The target is an LLM class flavin-dependent oxidoreductase from Nocardia: MHALGWMDPSSPTPEWDAAQVRRVARRLGYPLIWADPSSVLGLAEQVEASGADAVILPSSAHVDAITLDRLLAVVDVECAAPRVSFARWTLFGGLHR

The starting design is a 91-residue minibinder: MRIRIRARVTPGVLRLAVTAERDGERVVVNVVVTPEGVAVMAELDSDEVDEDVIERIAEAARPVISRWLRRQGLPDALEEVLDHIRDALAR

Here is the predicted structure of the unmutated complex.
């Protein structure tokens, strides 16, 4: 069980953003691993490859809407400031598709 | 405590926004329900939401979600949706 931390590489406040991500990880009890911004894999692919249970962001502005939608197919997304929690898409359990 | 509800229905999609405010703290819950599943986004002023507030939000949402699910032929999914709301707020 772990979370991937992510922030926009162009953030003007990377130390503050990283501290906010660590705070949320600590509060929720996630071991934190940072996604690699230089990887050939995008964030969603890194999430799937690592088996992460959540992505933690400084805010929702650090990902675009397409990436967020893709993440929510597989993991929860937690934003630190403002505090926003996105619970992933969940298929209805008794409805077998 | 003050609770406001807004609902928007488009073909196959219910979008519900519930705002709860108590003692200057605000919780906003946005729910998207389709015939296949549910996603929830919670915006919080603090790190925790009181269990009483969580239950009042869930109960305020219940009649709107129940009615929509019945129209979709999925009345049995109601508690799964409400549980997702509770889970998102309990983090």
């Amino acid at each position: 069980m772990h979370a991937l931390g992510w922030m926009d590489p162009s953030s003007p406040t990377p130390e503050w953003d990283a501290a906010q991500v660590r705070r949320v990880a600590r509060r929720l009890g996630y071991p934190l691993i940072w996604a690699d911004p230089s990887s050939v894999l995008g964030l969603a692919e890194q999430v799937e490859a690592s088996g992460a249970d959540a992505v933690i962001l400084p805010s929702s502005a650090h990902v675009d809407a397409i990436t967020l939608d893709r993440l929510l197919a597989v993991v929860d997304v937690e934003c630190a400031a403002p505090r926003v929690s996105f619970a992933r898409w969940t298929l209805f359990g008794g409805l077998h598709r | 405590m003050r609770i406001r509800i807004r609902a928007r229905v488009t073909p196959g999609v219910l979008r519900l926004a519930v705002t709860a405010e108590r003692d200057g703290e605000r919780v906003v819950v946005n729910v998207v329900v389709t015939p296949e599943g549910v996603a929830v986004m919670a915006e919080l002023d603090s790190d925790e939401v009181d269990e009483d507030v969580i239950e009042r939000i869930a109960e305020a949402a219940r009649p709107v979600i129940s009615r929509w699910l019945r129209r979709q032929g999925l009345p049995d999914a109601l508690e799964e949706v409400l549980d997702h709301i509770r889970d998102a707020l309990a983090r």

The site centers on the target's strand from Val84 to Ala87, flanked by Arg83 and a loop carrying Trp89, Thr90 and Phe92, with Arg27 on a nearby helix. Every structure and binding outcome here is computed rather than measured.

The first design makes the substitution p.Ala88Ile in the binder's second helix. The alanine's contacts are unknown, since the starting design cannot be placed reliably. Is predicted binding stronger or weaker? Much stronger, and this design becomes the incumbent, the one to build on. Ile88 rests against target Ser85, Phe86 and Ala87, so its larger hydrophobic side chain probably anchors the helix to that strand.

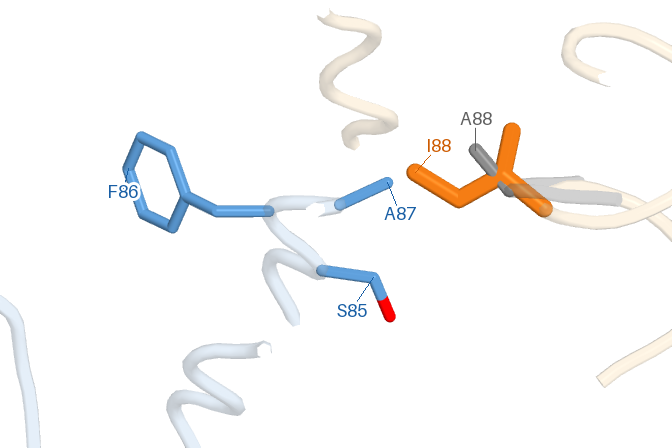
The p.Ala88Ile substitution, with the old side chain gray, the new one orange, and target Ser85, Phe86 and Ala87 blue. Only one of the repeated predictions is pictured each time, with dashes for its possible hydrogen bonds; the discussion ignores those that don't recur across predictions.

Binder Glu80 touches target Phe92 and hydrogen-bonds to the Gly93 backbone. Does p.Glu80Lys improve predicted binding, or is it a liability? It's a serious liability, leaving no dependable pose. Lysine reverses the charge and cannot accept a hydrogen bond, either of which may unsettle this contact.

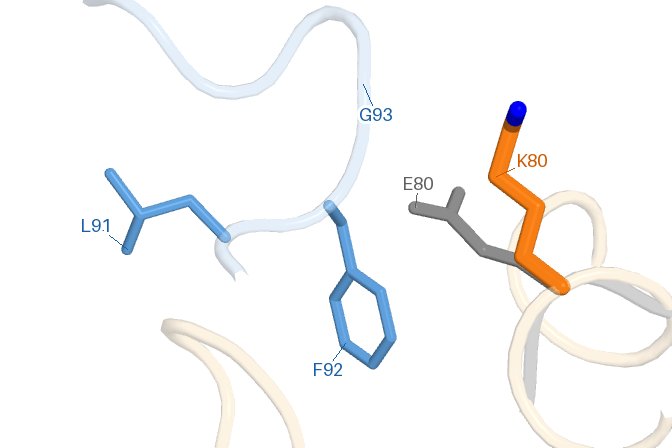
The p.Glu80Lys variant overlaid on the earlier pose, near target Phe92 and Gly93.

Binder Val38 pairs backbones with target Thr90 and touches Phe92, while binder Leu74 grazes Leu95. With p.Val38Lys and p.Leu74Phe, is the design predicted to bind more tightly or more loosely than the incumbent? Far more loosely, with no reliable placement. A charge beside Phe92 may be costly, but either substitution could be responsible.

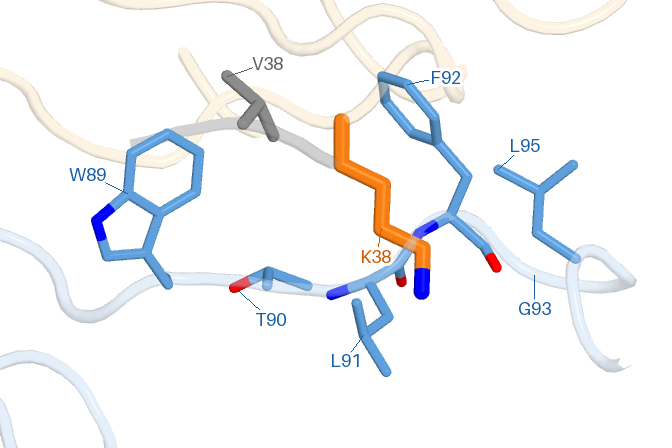
The p.Val38Lys substitution overlaid on the earlier pose, near target Thr90 and Phe92.

Binder Asp47, in a loop, lies against target Arg27 and hydrogen-bonds to it through its own backbone. Does p.Asp47Tyr make modelled binding stronger or weaker? Neither; it's about equal, and the incumbent stays. Tyrosine keeps those contacts, touches target Arg83 and bonds to the Ala80 backbone, so extra contacts need not bring a gain.

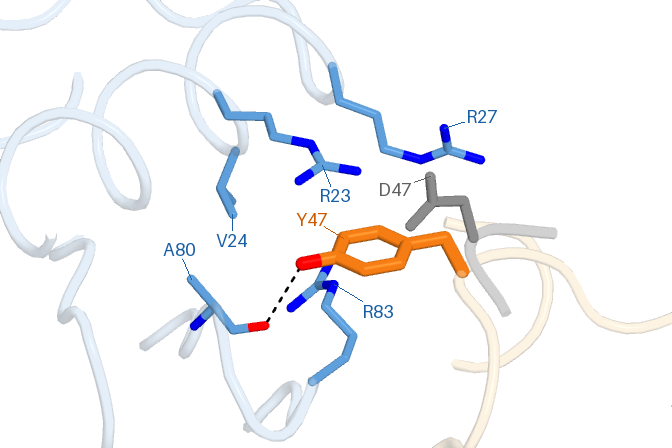
The p.Asp47Tyr substitution beside target Arg27, Ala80 and Arg83.

Binder Ile88 covers target Ser85 through Ala87. Does p.Ile88Ser help or hurt? It hurts predicted binding badly. Serine only brushes Ser85 and Ala87, and binder Asp47 loses its bond to Arg27. A small polar side chain seems unable to fill this space.

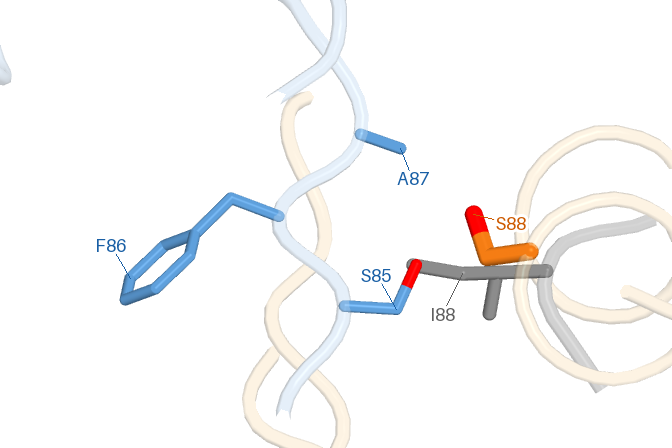
The p.Ile88Ser substitution against target Ser85, Phe86 and Ala87.

Ala42, on the binder's fourth strand, pairs backbones with target Ser85. Should we expect a tighter or looser hold from p.Ala42His? The prediction is far looser, with no trustworthy pose. The ring may crowd the paired strands.

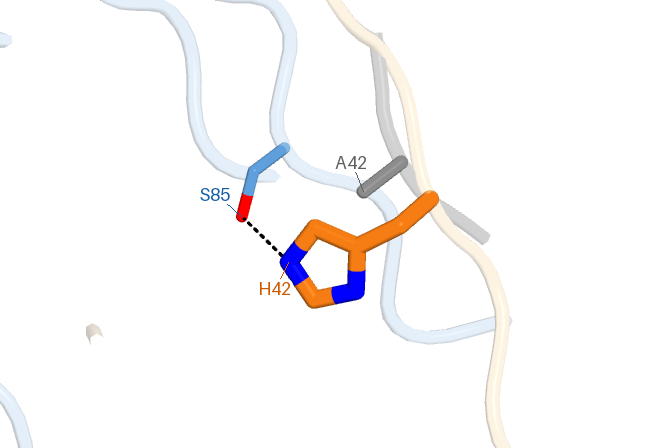
The p.Ala42His substitution beside target Ser85.

Binder Val38 and Glu80 both touch target Phe92. Is computed binding stronger or weaker with p.Val38Ala and p.Glu80Ala? Much weaker. Ala38 retains valine's contacts, but Ala80 has no lasting contact, and new hydrogen bonds from binder His84 to target Arg88 and Thr90 don't compensate. Thinner packing around Phe92 is a plausible cause.

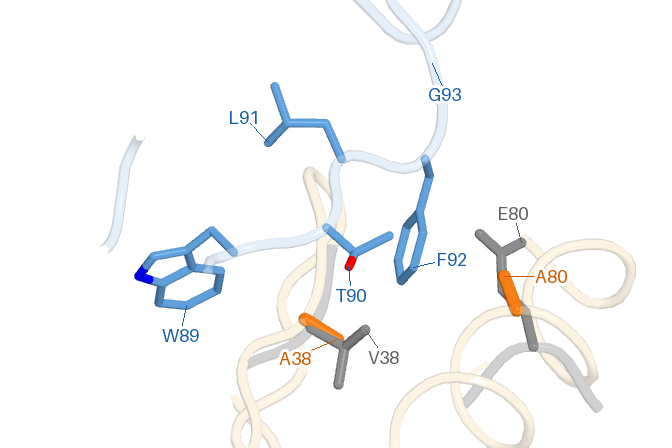
The p.Val38Ala and p.Glu80Ala substitutions near target Thr90, Phe92 and Gly93.

Binder Val38 meets target Thr90 and Phe92, and its neighbor Ala39 touches Trp89. Are p.Val38Leu and p.Ala39Val an improvement or a liability? A large predicted liability, with no convincing complex. Both residues stay hydrophobic, which suggests a problem of shape at one or both.

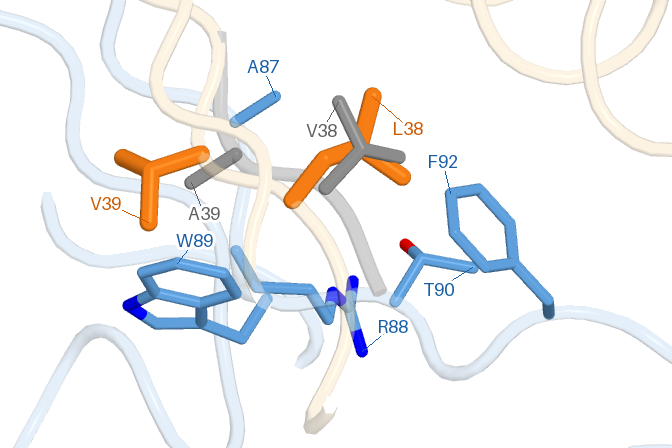
The p.Val38Leu and p.Ala39Val substitutions overlaid on the earlier pose, near target Trp89 and Phe92.

Binder Val32 touches target Trp89, and binder Val40 pairs backbones with Ala87. Do p.Val32Tyr and p.Val40Phe tighten or loosen predicted binding? They loosen it greatly, and the pose becomes uncertain. One or both rings may be too bulky for the strands to meet.

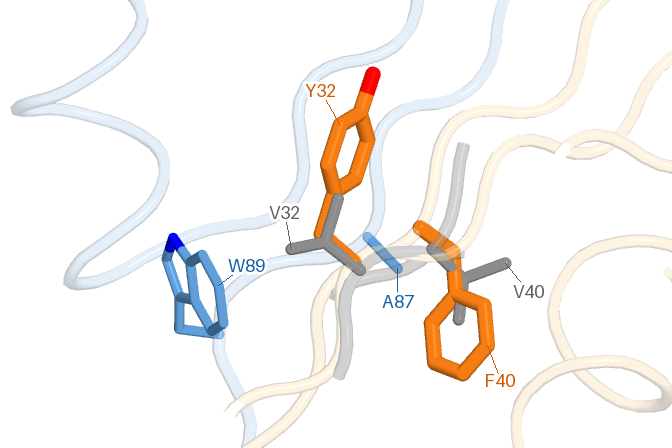
The p.Val32Tyr and p.Val40Phe substitutions with target Ala87 and Trp89.

Binder Leu44 pairs backbones with target Arg83, and binder Ala77 touches Phe92. Which word fits predicted binding with p.Leu44Phe and p.Ala77Tyr: stronger or weaker? Stronger, by a wide margin, and both join the incumbent. Phe44 keeps the pairing and also lies against Arg83, while Tyr77 meets Phe92. Aromatic rings suit both arginine and phenylalanine, so either substitution could supply the gain.

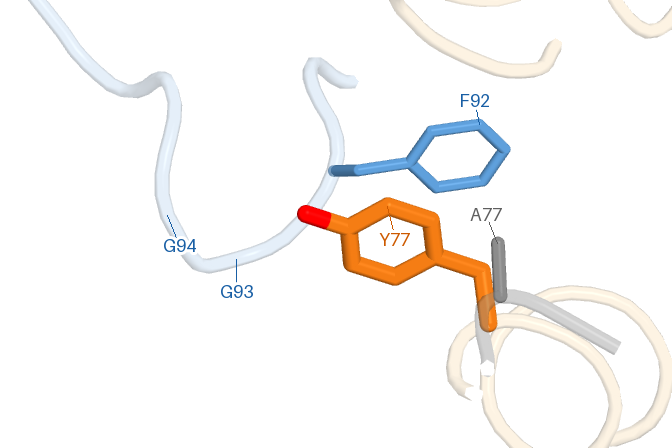
The p.Ala77Tyr substitution near target Phe92, Gly93 and Gly94.

Binder Glu43 rests on target Val84. Is p.Glu43Gln a benefit or a liability? Neither; it's predicted to be neutral and isn't kept. Glutamine makes the same contact, suggesting the charge matters little.

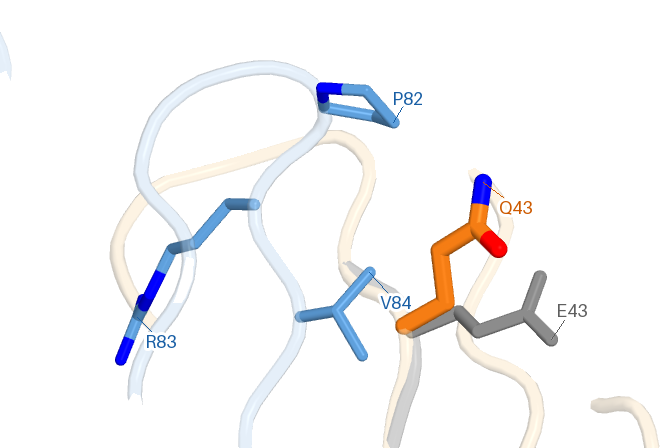
The p.Glu43Gln substitution beside target Arg83 and Val84.

Binder Ile88 still spans target Ser85 through Ala87. Is the p.Ile88Val design expected to bind more tightly or more loosely? Far more loosely. Valine just skims Ser85 and Ala87, and binder His84 loses contact with Thr90. As with alanine and serine, the side chain is probably too short.

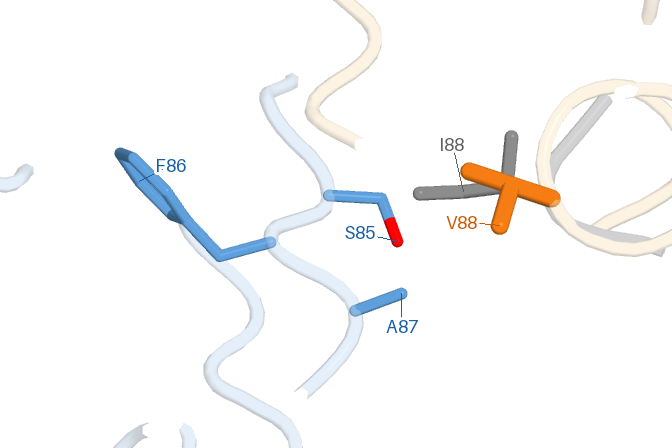
The p.Ile88Val substitution against target Ser85, Phe86 and Ala87.

Binder Phe44 holds target Arg83 through backbone pairing and packing. Does p.Phe44Ala strengthen or weaken modelled binding? It weakens it sharply. Alanine hardly reaches Arg83, and binder Ile88 loses Phe86, although binder Asp47 gains a salt bridge to Arg27. A large side chain may keep this end of the strand seated.

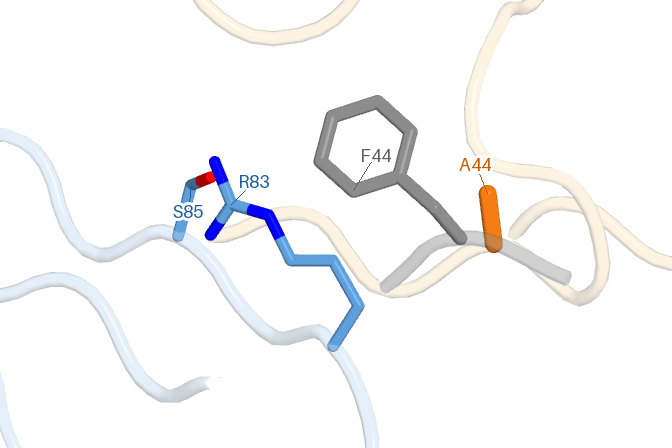
The p.Phe44Ala substitution near target Arg83 and Ser85.

With binder Phe44 on target Arg83, and binder Glu80 on Phe92 and Gly93, do p.Phe44Met and p.Glu80Met help or hurt? They hurt predicted binding, though less drastically. Met44 keeps only the backbone pairing, and Met80 touches Phe92 without bonding to Gly93. Those losses apparently outweigh new contacts from binder Leu74 to Phe92 and binder His84 to Thr90.

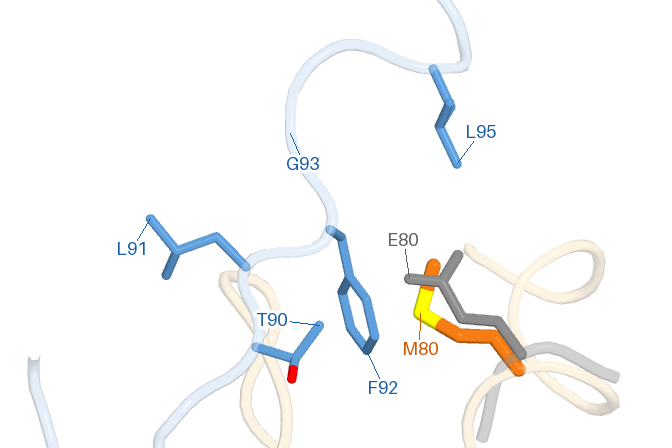
The p.Glu80Met substitution near target Phe92 and Gly93.

Binder Val32 touches target Trp89, and the backbone of binder Asp47 bonds to Arg27. Is predicted binding tighter or looser with p.Val32Phe and p.Asp47Asn? Neither; it's about the same, so the incumbent stands. Both contacts persist, suggesting that position 32 has room for a ring.

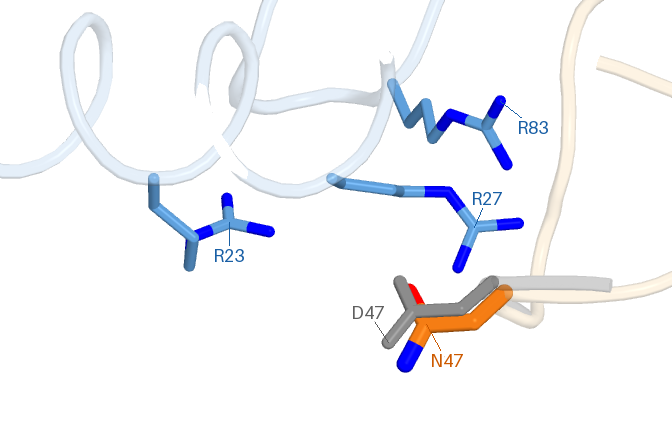
The p.Asp47Asn substitution near target Arg23, Arg27 and Arg83.

Binder Ala39 sits against target Trp89. Is computed binding stronger or weaker with p.Ala39Gln? Stronger, making this the incumbent. Glutamine keeps that contact and hydrogen-bonds to the target's Ala87 backbone, plausibly reinforcing the strand pairing. The backbones of binder Ser46, Asp47 and Arg91 also gain bonds to Arg83, while binder Met41 leaves Val84.

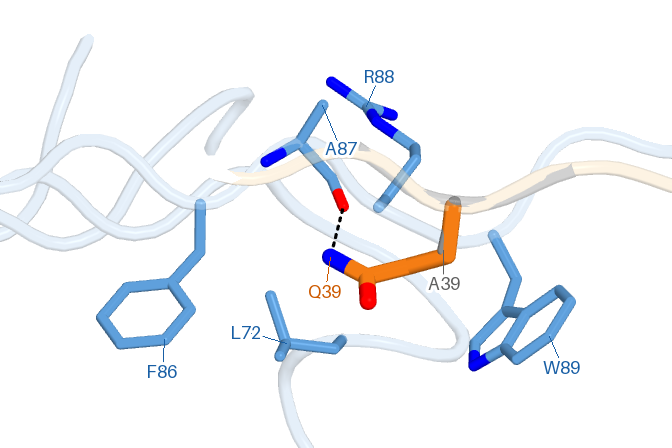
The p.Ala39Gln substitution beside target Ala87 and Trp89.

Binder Gln39 engages target Ala87 and Trp89, and binder Ala42 pairs with Ser85. Do p.Gln39Met and p.Ala42Glu improve predicted binding, or are they a liability? A severe liability, with no credible pose. Methionine lacks glutamine's hydrogen-bonding amide, but this pair cannot tell us whether that is the cause.

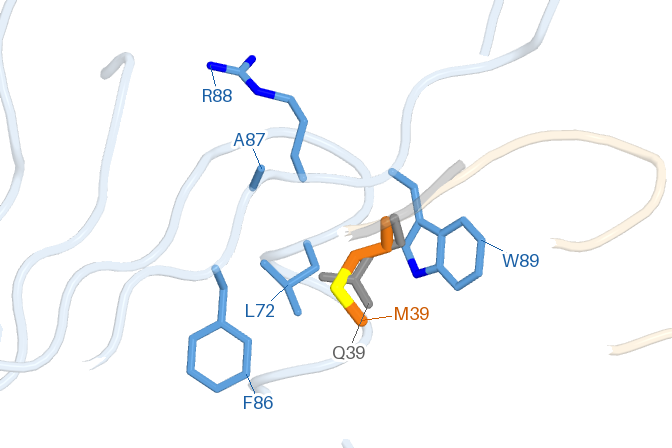
The p.Gln39Met substitution beside target Ala87 and Trp89.

Does p.Ala42Glu alone, at the alanine paired with target Ser85, tighten or loosen predicted binding? It loosens it greatly and is enough by itself to leave the pose unresolved. Glutamate and histidine fare alike here, pointing to a shortage of room.

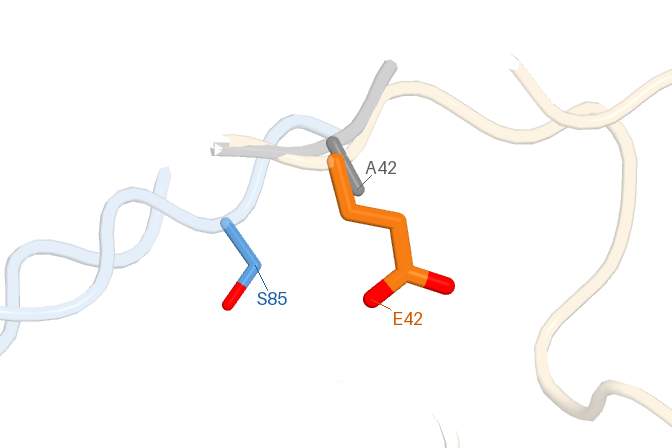
The p.Ala42Glu substitution beside target Ser85.

The best design carries p.Ala39Gln, p.Leu44Phe, p.Ala77Tyr and p.Ala88Ile, and has a confidently modelled interface with far better predicted binding than the start: MRIRIRARVTPGVLRLAVTAERDGERVVVNVVVTPEGVQVMAEFDSDEVDEDVIERIAEAARPVISRWLRRQGLPDYLEEVLDHIRDILAR

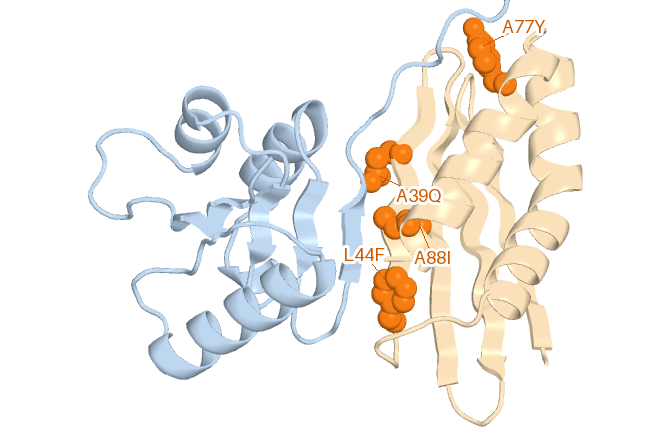
The whole final complex, with the target pale blue, the binder pale orange and side chains that differ from the start as orange spheres.

The predictions favor a binder strand whose backbone at positions 38, 40, 42 and 44 pairs with target Thr90, Ala87, Ser85 and Arg83. Along it, they prefer a hydrogen-bonding glutamine at 39, a small alanine at 42 and a large residue such as phenylalanine at 44. On the binder's helix, position 88 needs isoleucine's hydrophobic reach, while Tyr77 and Glu80 join the strand's Val38 around target Phe92. Binder positions 32, 43 and 47 appear more forgiving.

The predictions argue against shrinking binder residues 44 or 88, enlarging 42, or putting lysine at 80. Replacing Val38 or Val40 also looks risky, though that evidence comes only from paired substitutions.